# Mutating a minibinder against a bacterial NTF2 family protein

The target is a bacterial nuclear transport factor 2 (NTF2) family protein.

Target sequence: MKQQGQEDNMSRSKPGTAGPLSANAEFDESKMRAFAKHFFDSAESDDKDNFLACFAPEAIIWINTGELELTPSQTAEVLMVQLSGAITDKKYEQRRVNVFPGGFVERHLLCGTRKTDGYRVEMPACLVIEVNDEGKITRIDNYEDSAKAAEFYE

Starting binder sequence: SGKSYAVILIEIIMGVLWNLEPDKEKVIELGKKYLKKVEALKESEGYVRLEYDDEELGQKLSARIPIEDPEEAIEELKKLIKEREEKL

Every structure and outcome here is a computer prediction, with nothing measured in a lab.

Trial 1. What does L9V do to the starting design? Binder L9, in the first helix, rests against target T65 and L68. Result: the mutation is predicted to be strongly deleterious. V9 only grazes T65, although binder Y5 gains a contact with target S146. Valine is a carbon shorter than leucine and probably fills this space too poorly.

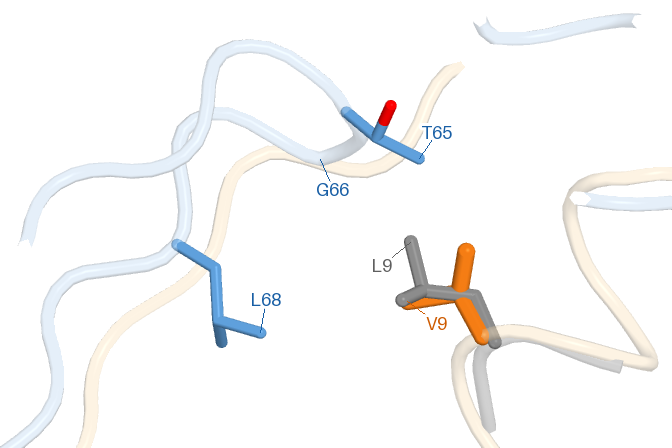
L9V beside target T65, G66 and L68, with the old side chain gray, the new one orange and target residues blue. Here and below, any dashes link polar atoms that lie close in one sampled model; the text follows the consensus of the predictions, so the two can differ.

Trial 2. How does K60R+L61A fare in the binder's second strand? K60 makes a backbone hydrogen bond to target Q74, while L61 lies against target L70 and Q74. Result: the pair is predicted to impair binding severely. R60 keeps the hydrogen bond, but A61 merely brushes target E69, L70 and Q74. Lost hydrophobic packing is a plausible cause, though neither mutation is tested alone.

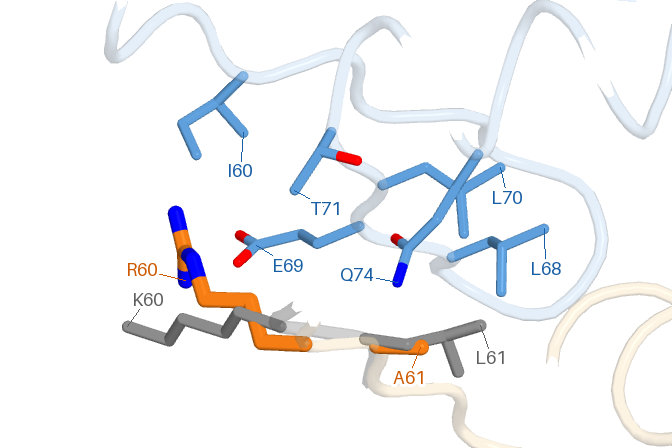
K60R+L61A with nearby target residues, including L68, E69, L70 and Q74.

Trial 3. What about L9A, which puts a methyl group where the binder's leucine meets target T65 and L68? Result: this is predicted to be strongly deleterious, and the starting design remains the running best. A9 makes no lasting contact with the target. Together with valine, it suggests that this position needs a larger side chain to reach across.

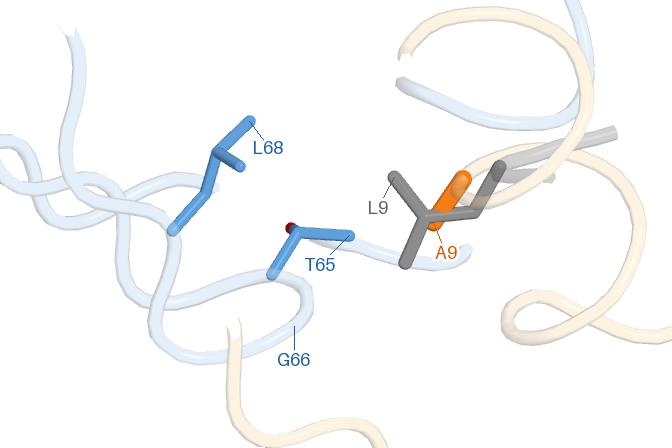
L9A beside target T65, G66 and L68.

Trial 4. What is the effect of E55P? Binder E55 sits in a loop and has no consistent contact with the target. Result: the mutation is predicted to be beneficial and joins the running best. P55 makes no regular contact either, so the interface does not explain the gain. Proline restricts the backbone and may steady the loop ahead of the second strand.

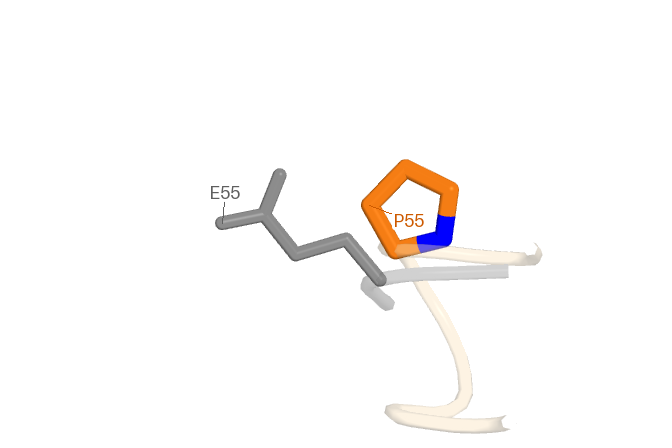
E55P, with no target residue near enough to show.

Trial 5. How does the second strand respond to A63Q? The methyl group of binder A63 sits against target L68. Result: the change is predicted to impair binding severely. The binder can no longer be placed reliably on the target, so its new contacts are unknown. A long, polar glutamine probably fits badly where a small, nonpolar group meets leucine.

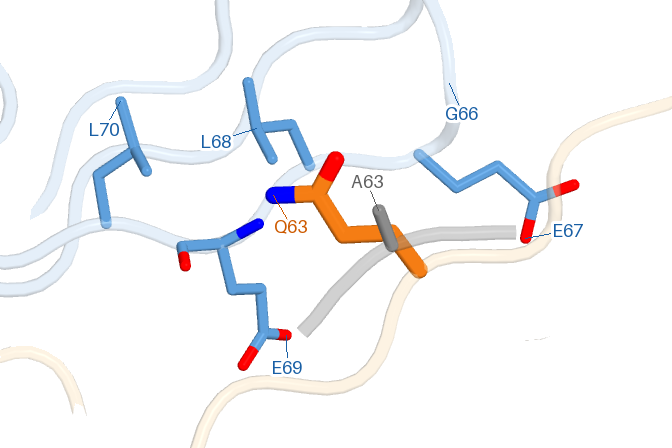
A63Q laid onto the earlier design's pose, beside target G66, E67, L68, E69 and L70.

Trial 6. What happens with the charge reversal R64D? Binder R64, in the second strand, hydrogen bonds backbone to backbone with target G66 and lies along target E67, forming a salt bridge. Result: the mutation is predicted to be strongly deleterious, leaving the arrangement of the complex uncertain. Aspartate would replace attraction to E67 with repulsion, and is probably too short to reproduce arginine's packing.

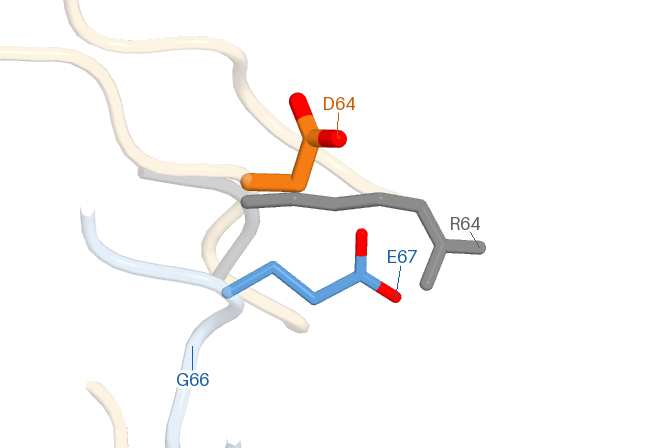
R64D beside target G66 and E67.

Trial 7. Where does I13Y+R64Q lead? Binder I13, in the first helix, contacts target L68, and binder R64 pairs with target G66 and E67. Result: the combination is predicted to impair binding greatly, and no dependable binding mode emerges. Tyrosine may crowd L68, while uncharged glutamine cannot form the salt bridge. Either mutation, or both, could be responsible.

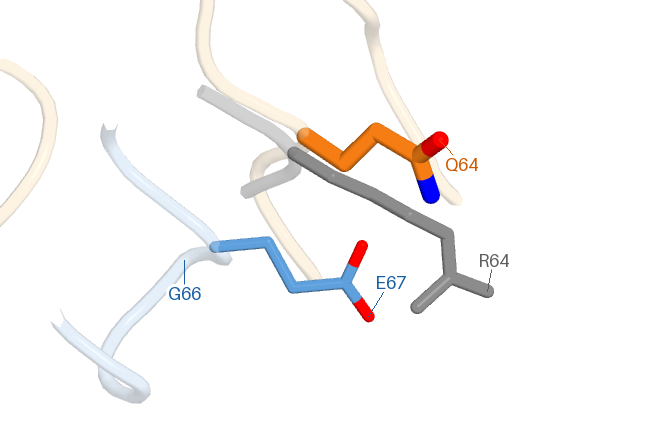
The R64Q mutation beside target G66 and E67.

Trial 8. What does L9I change? In the running best, which carries E55P, binder L9 only skims target T65, G66 and L68. Result: the mutation is predicted to improve binding and is carried forward. I9 settles against T65, although binder Y5 loses its hydrogen bond to the backbone of G66. Isoleucine branches near the backbone like valine but keeps leucine's volume, so a different shape seems acceptable here provided the bulk remains.

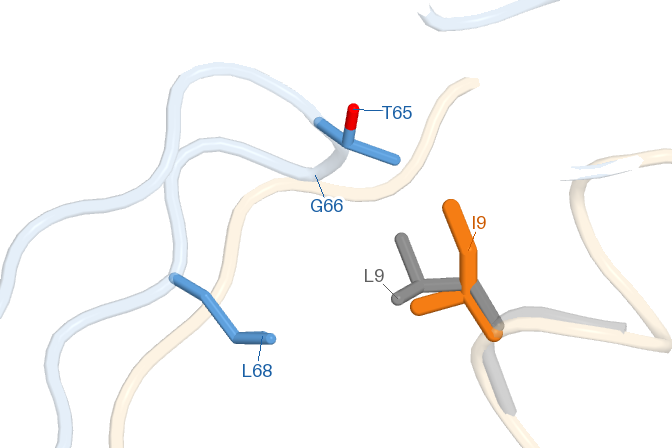
L9I beside target T65, G66 and L68.

Trial 9. How does S62A fare? Binder S62, in the second strand, shares a backbone hydrogen bond with target E69, and the mutation removes its side-chain hydroxyl. Result: it is predicted to be strongly deleterious. A62 keeps the same backbone bond, so the contacts leave the loss unexplained. Serine may suit this polar neighborhood better, or alanine's preference for helices may unsettle the strand.

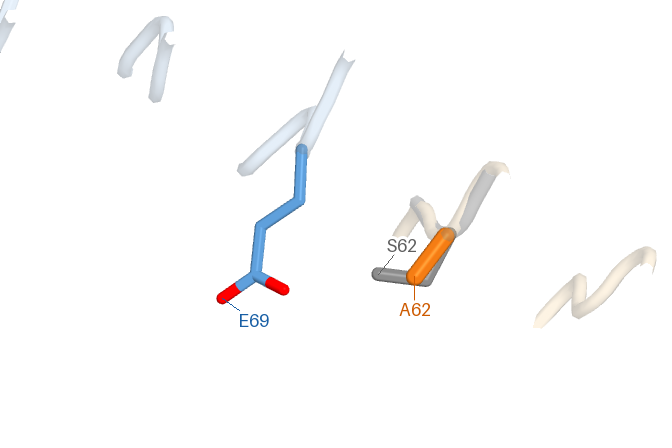
S62A beside target E69.

Trial 10. What comes of Y34I? Binder Y34 belongs to the second helix and does not consistently touch the target. Result: the mutation is predicted to be neutral, and the running best keeps Y34. I34 also stays out of the interface, which is probably why exchanging an aromatic ring for a branched hydrocarbon makes little difference.

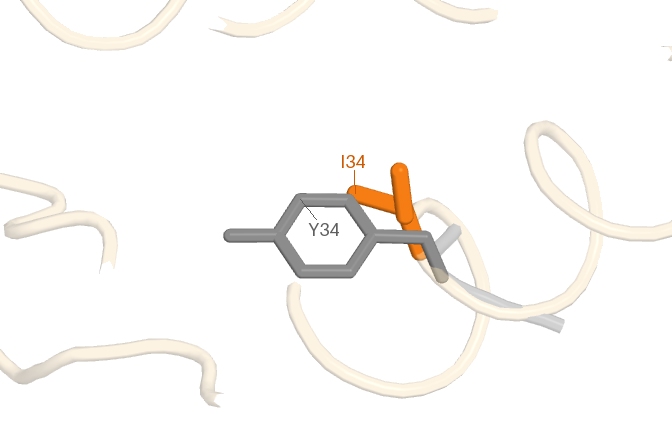
Y34I, with no target residue close enough to draw.

Trial 11. What does K36E do? Binder K36 is also in the second helix, without lasting target contact. Result: this charge reversal is predicted to be deleterious and is not kept. E36 remains outside the interface, and binder Y5 regains its hydrogen bond to target G66, so the contacts do not account for the decline. The new charge may disturb electrostatic interactions within the binder.

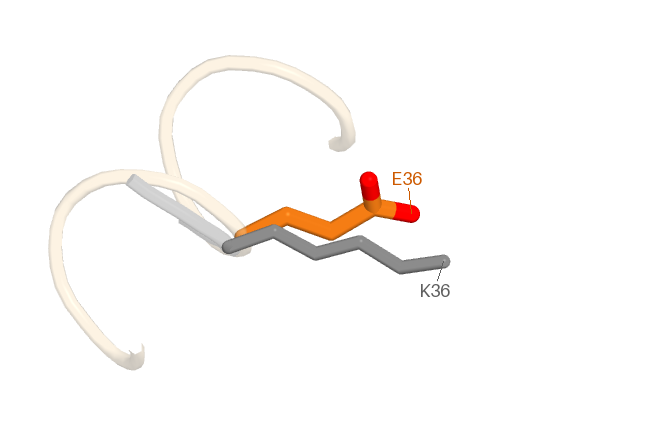
K36E, with no target residue in range.

Trial 12. How does the first helix take I8M+N19Q? Binder I8 leans on target A150 and Y153, while binder N19 touches and hydrogen bonds to target E77. Result: the pair is predicted to impair binding severely, and the binder's position becomes uncertain. Both mutations keep the general chemistry but add length and flexibility, which may spoil a close fit. Their effects cannot be separated.

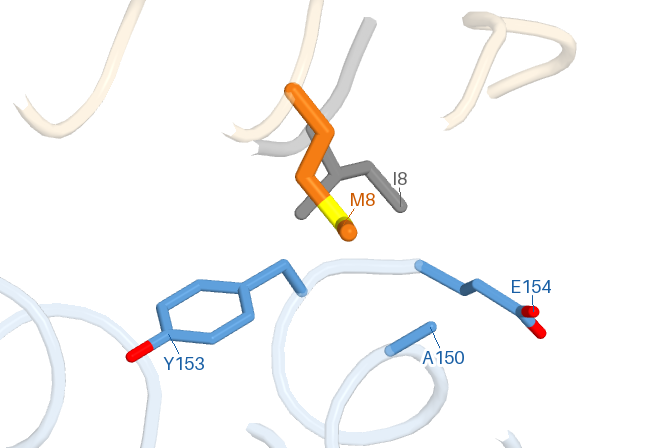
I8M laid onto the earlier design's pose, beside target A150, Y153 and E154.

Trial 13. What follows from V16T+A63V? Binder V16, in the first helix, nestles among target Q74, E77, V78 and Q82, and binder A63 meets target L68 from the second strand. Result: these mutations are predicted to be strongly deleterious, with no reliable placement on the target. Threonine may bury a hydroxyl where a methyl group fits, and valine may be too bulky at position 63. The latter would agree with A63Q, but neither change is isolated.

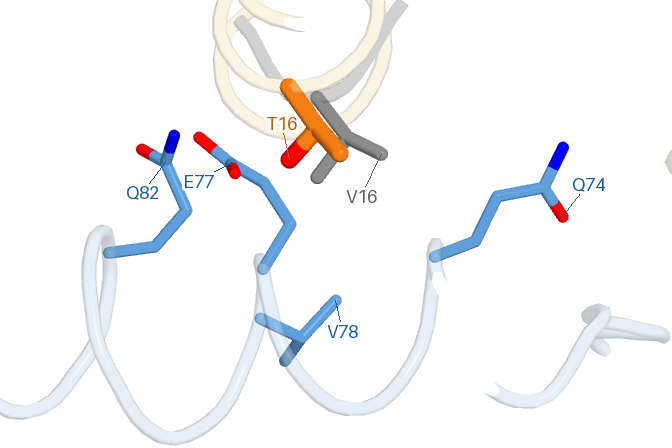
V16T laid onto the earlier design's pose, beside target Q74, E77, V78 and Q82.

Trial 14. What is the effect of L17A+S62A? Binder L17, in the first helix, lightly brushes target Q74, and binder S62 pairs through its backbone with target E69. Result: the combination is predicted to impair binding greatly, and the complex has no clear arrangement. S62A alone already causes a large predicted loss, so this says little about L17A, though shortening the leucine might loosen the binder's own packing.

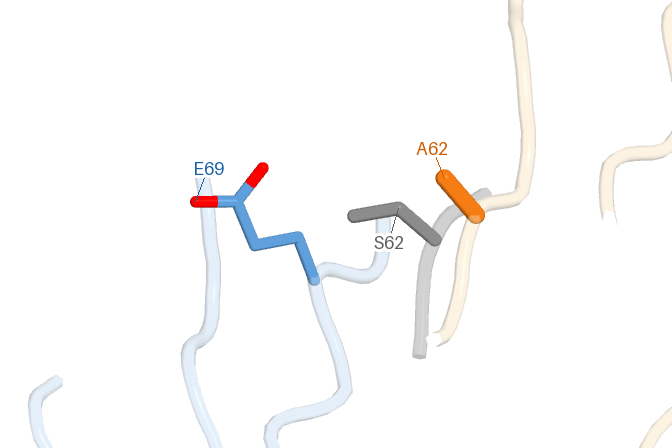
The S62A mutation beside target E69.

Trial 15. How does I9L+L57E fare? Binder I9 rests on target T65 and here reverts to leucine, while binder L57 lies in a loop without regular target contact. Result: the pair is predicted to be beneficial and enters the running best. L9 again only skims target T65, G66 and L68, and E57 makes no lasting contact, so the contacts do not explain the gain. This design differs from the lower-ranked one in trial 4 only by L57E, which points to that mutation. Glutamate may suit the loop better than a greasy leucine does.

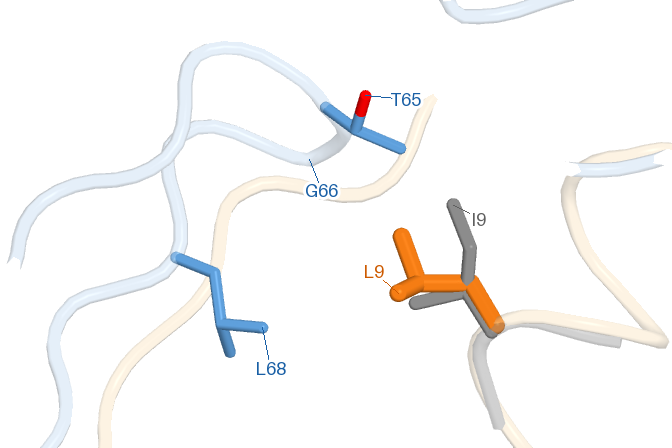
The I9L mutation beside target T65, G66 and L68.

Trial 16. What happens with L20D? Binder L20, in the first helix, lies against target Q74 and E77. Result: the mutation is predicted to be strongly deleterious, and the running best is unchanged. No trustworthy complex emerges. Aspartate probably gives up leucine's packing surface while bringing a negative charge close to E77.

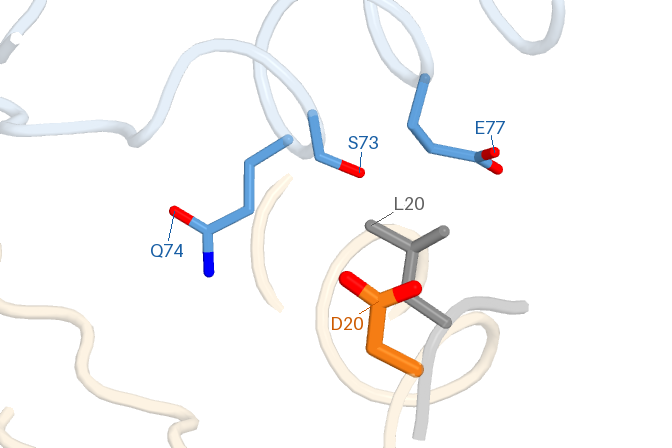
L20D beside target S73, Q74 and E77.

The best design overall comes from trial 15 and is predicted to improve binding greatly over the start. With position 9 back at leucine, it differs only by the loop mutations E55P+L57E.

Final binder sequence: SGKSYAVILIEIIMGVLWNLEPDKEKVIELGKKYLKKVEALKESEGYVRLEYDDPEEGQKLSARIPIEDPEEAIEELKKLIKEREEKL

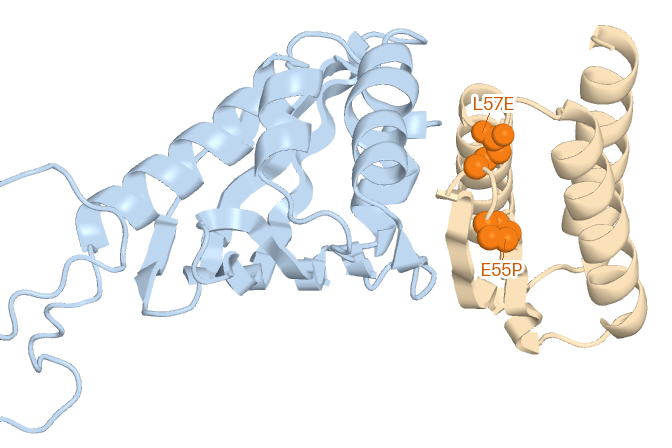
The final complex, with the target pale blue, the binder pale orange and side chains that differ from the start as orange spheres.

Against this target, the predictions favor a binder that presents a strand and a helix together. In the strand, the backbones of binder S62 and R64 pair with target E69 and G66, while binder Q59 and the K60 backbone hydrogen bond to target Q74. The favored side chains are serine at 62, a small alanine at 63 against target L68, and a positive arginine at 64 beside target E67. A bulky hydrophobe at 61, covering target L68, L70 and Q74, probably matters too.

Along the helix, the best predicted interface is mostly hydrophobic on the binder's side. Y5 meets target T65 and S146 and hydrogen bonds to target G66. Binder I8 and I12 cover target Y153, and binder I13 meets target L68. Binder V16 and L20 lie against target Q74 and E77, with binder N19 hydrogen bonding to E77. Position 9 favors leucine or isoleucine, while the preferences at 8, 13, 16 and 19 rest only on paired mutations.

The predictions disfavor shrinking position 9, enlarging 63, removing the hydroxyl at 62, and placing aspartate at 20 or 64 near the target's glutamates. Outside the interface, they favor lysine over glutamate at 36, along with proline at 55 and glutamate at 57 in the loop leading into the binding strand.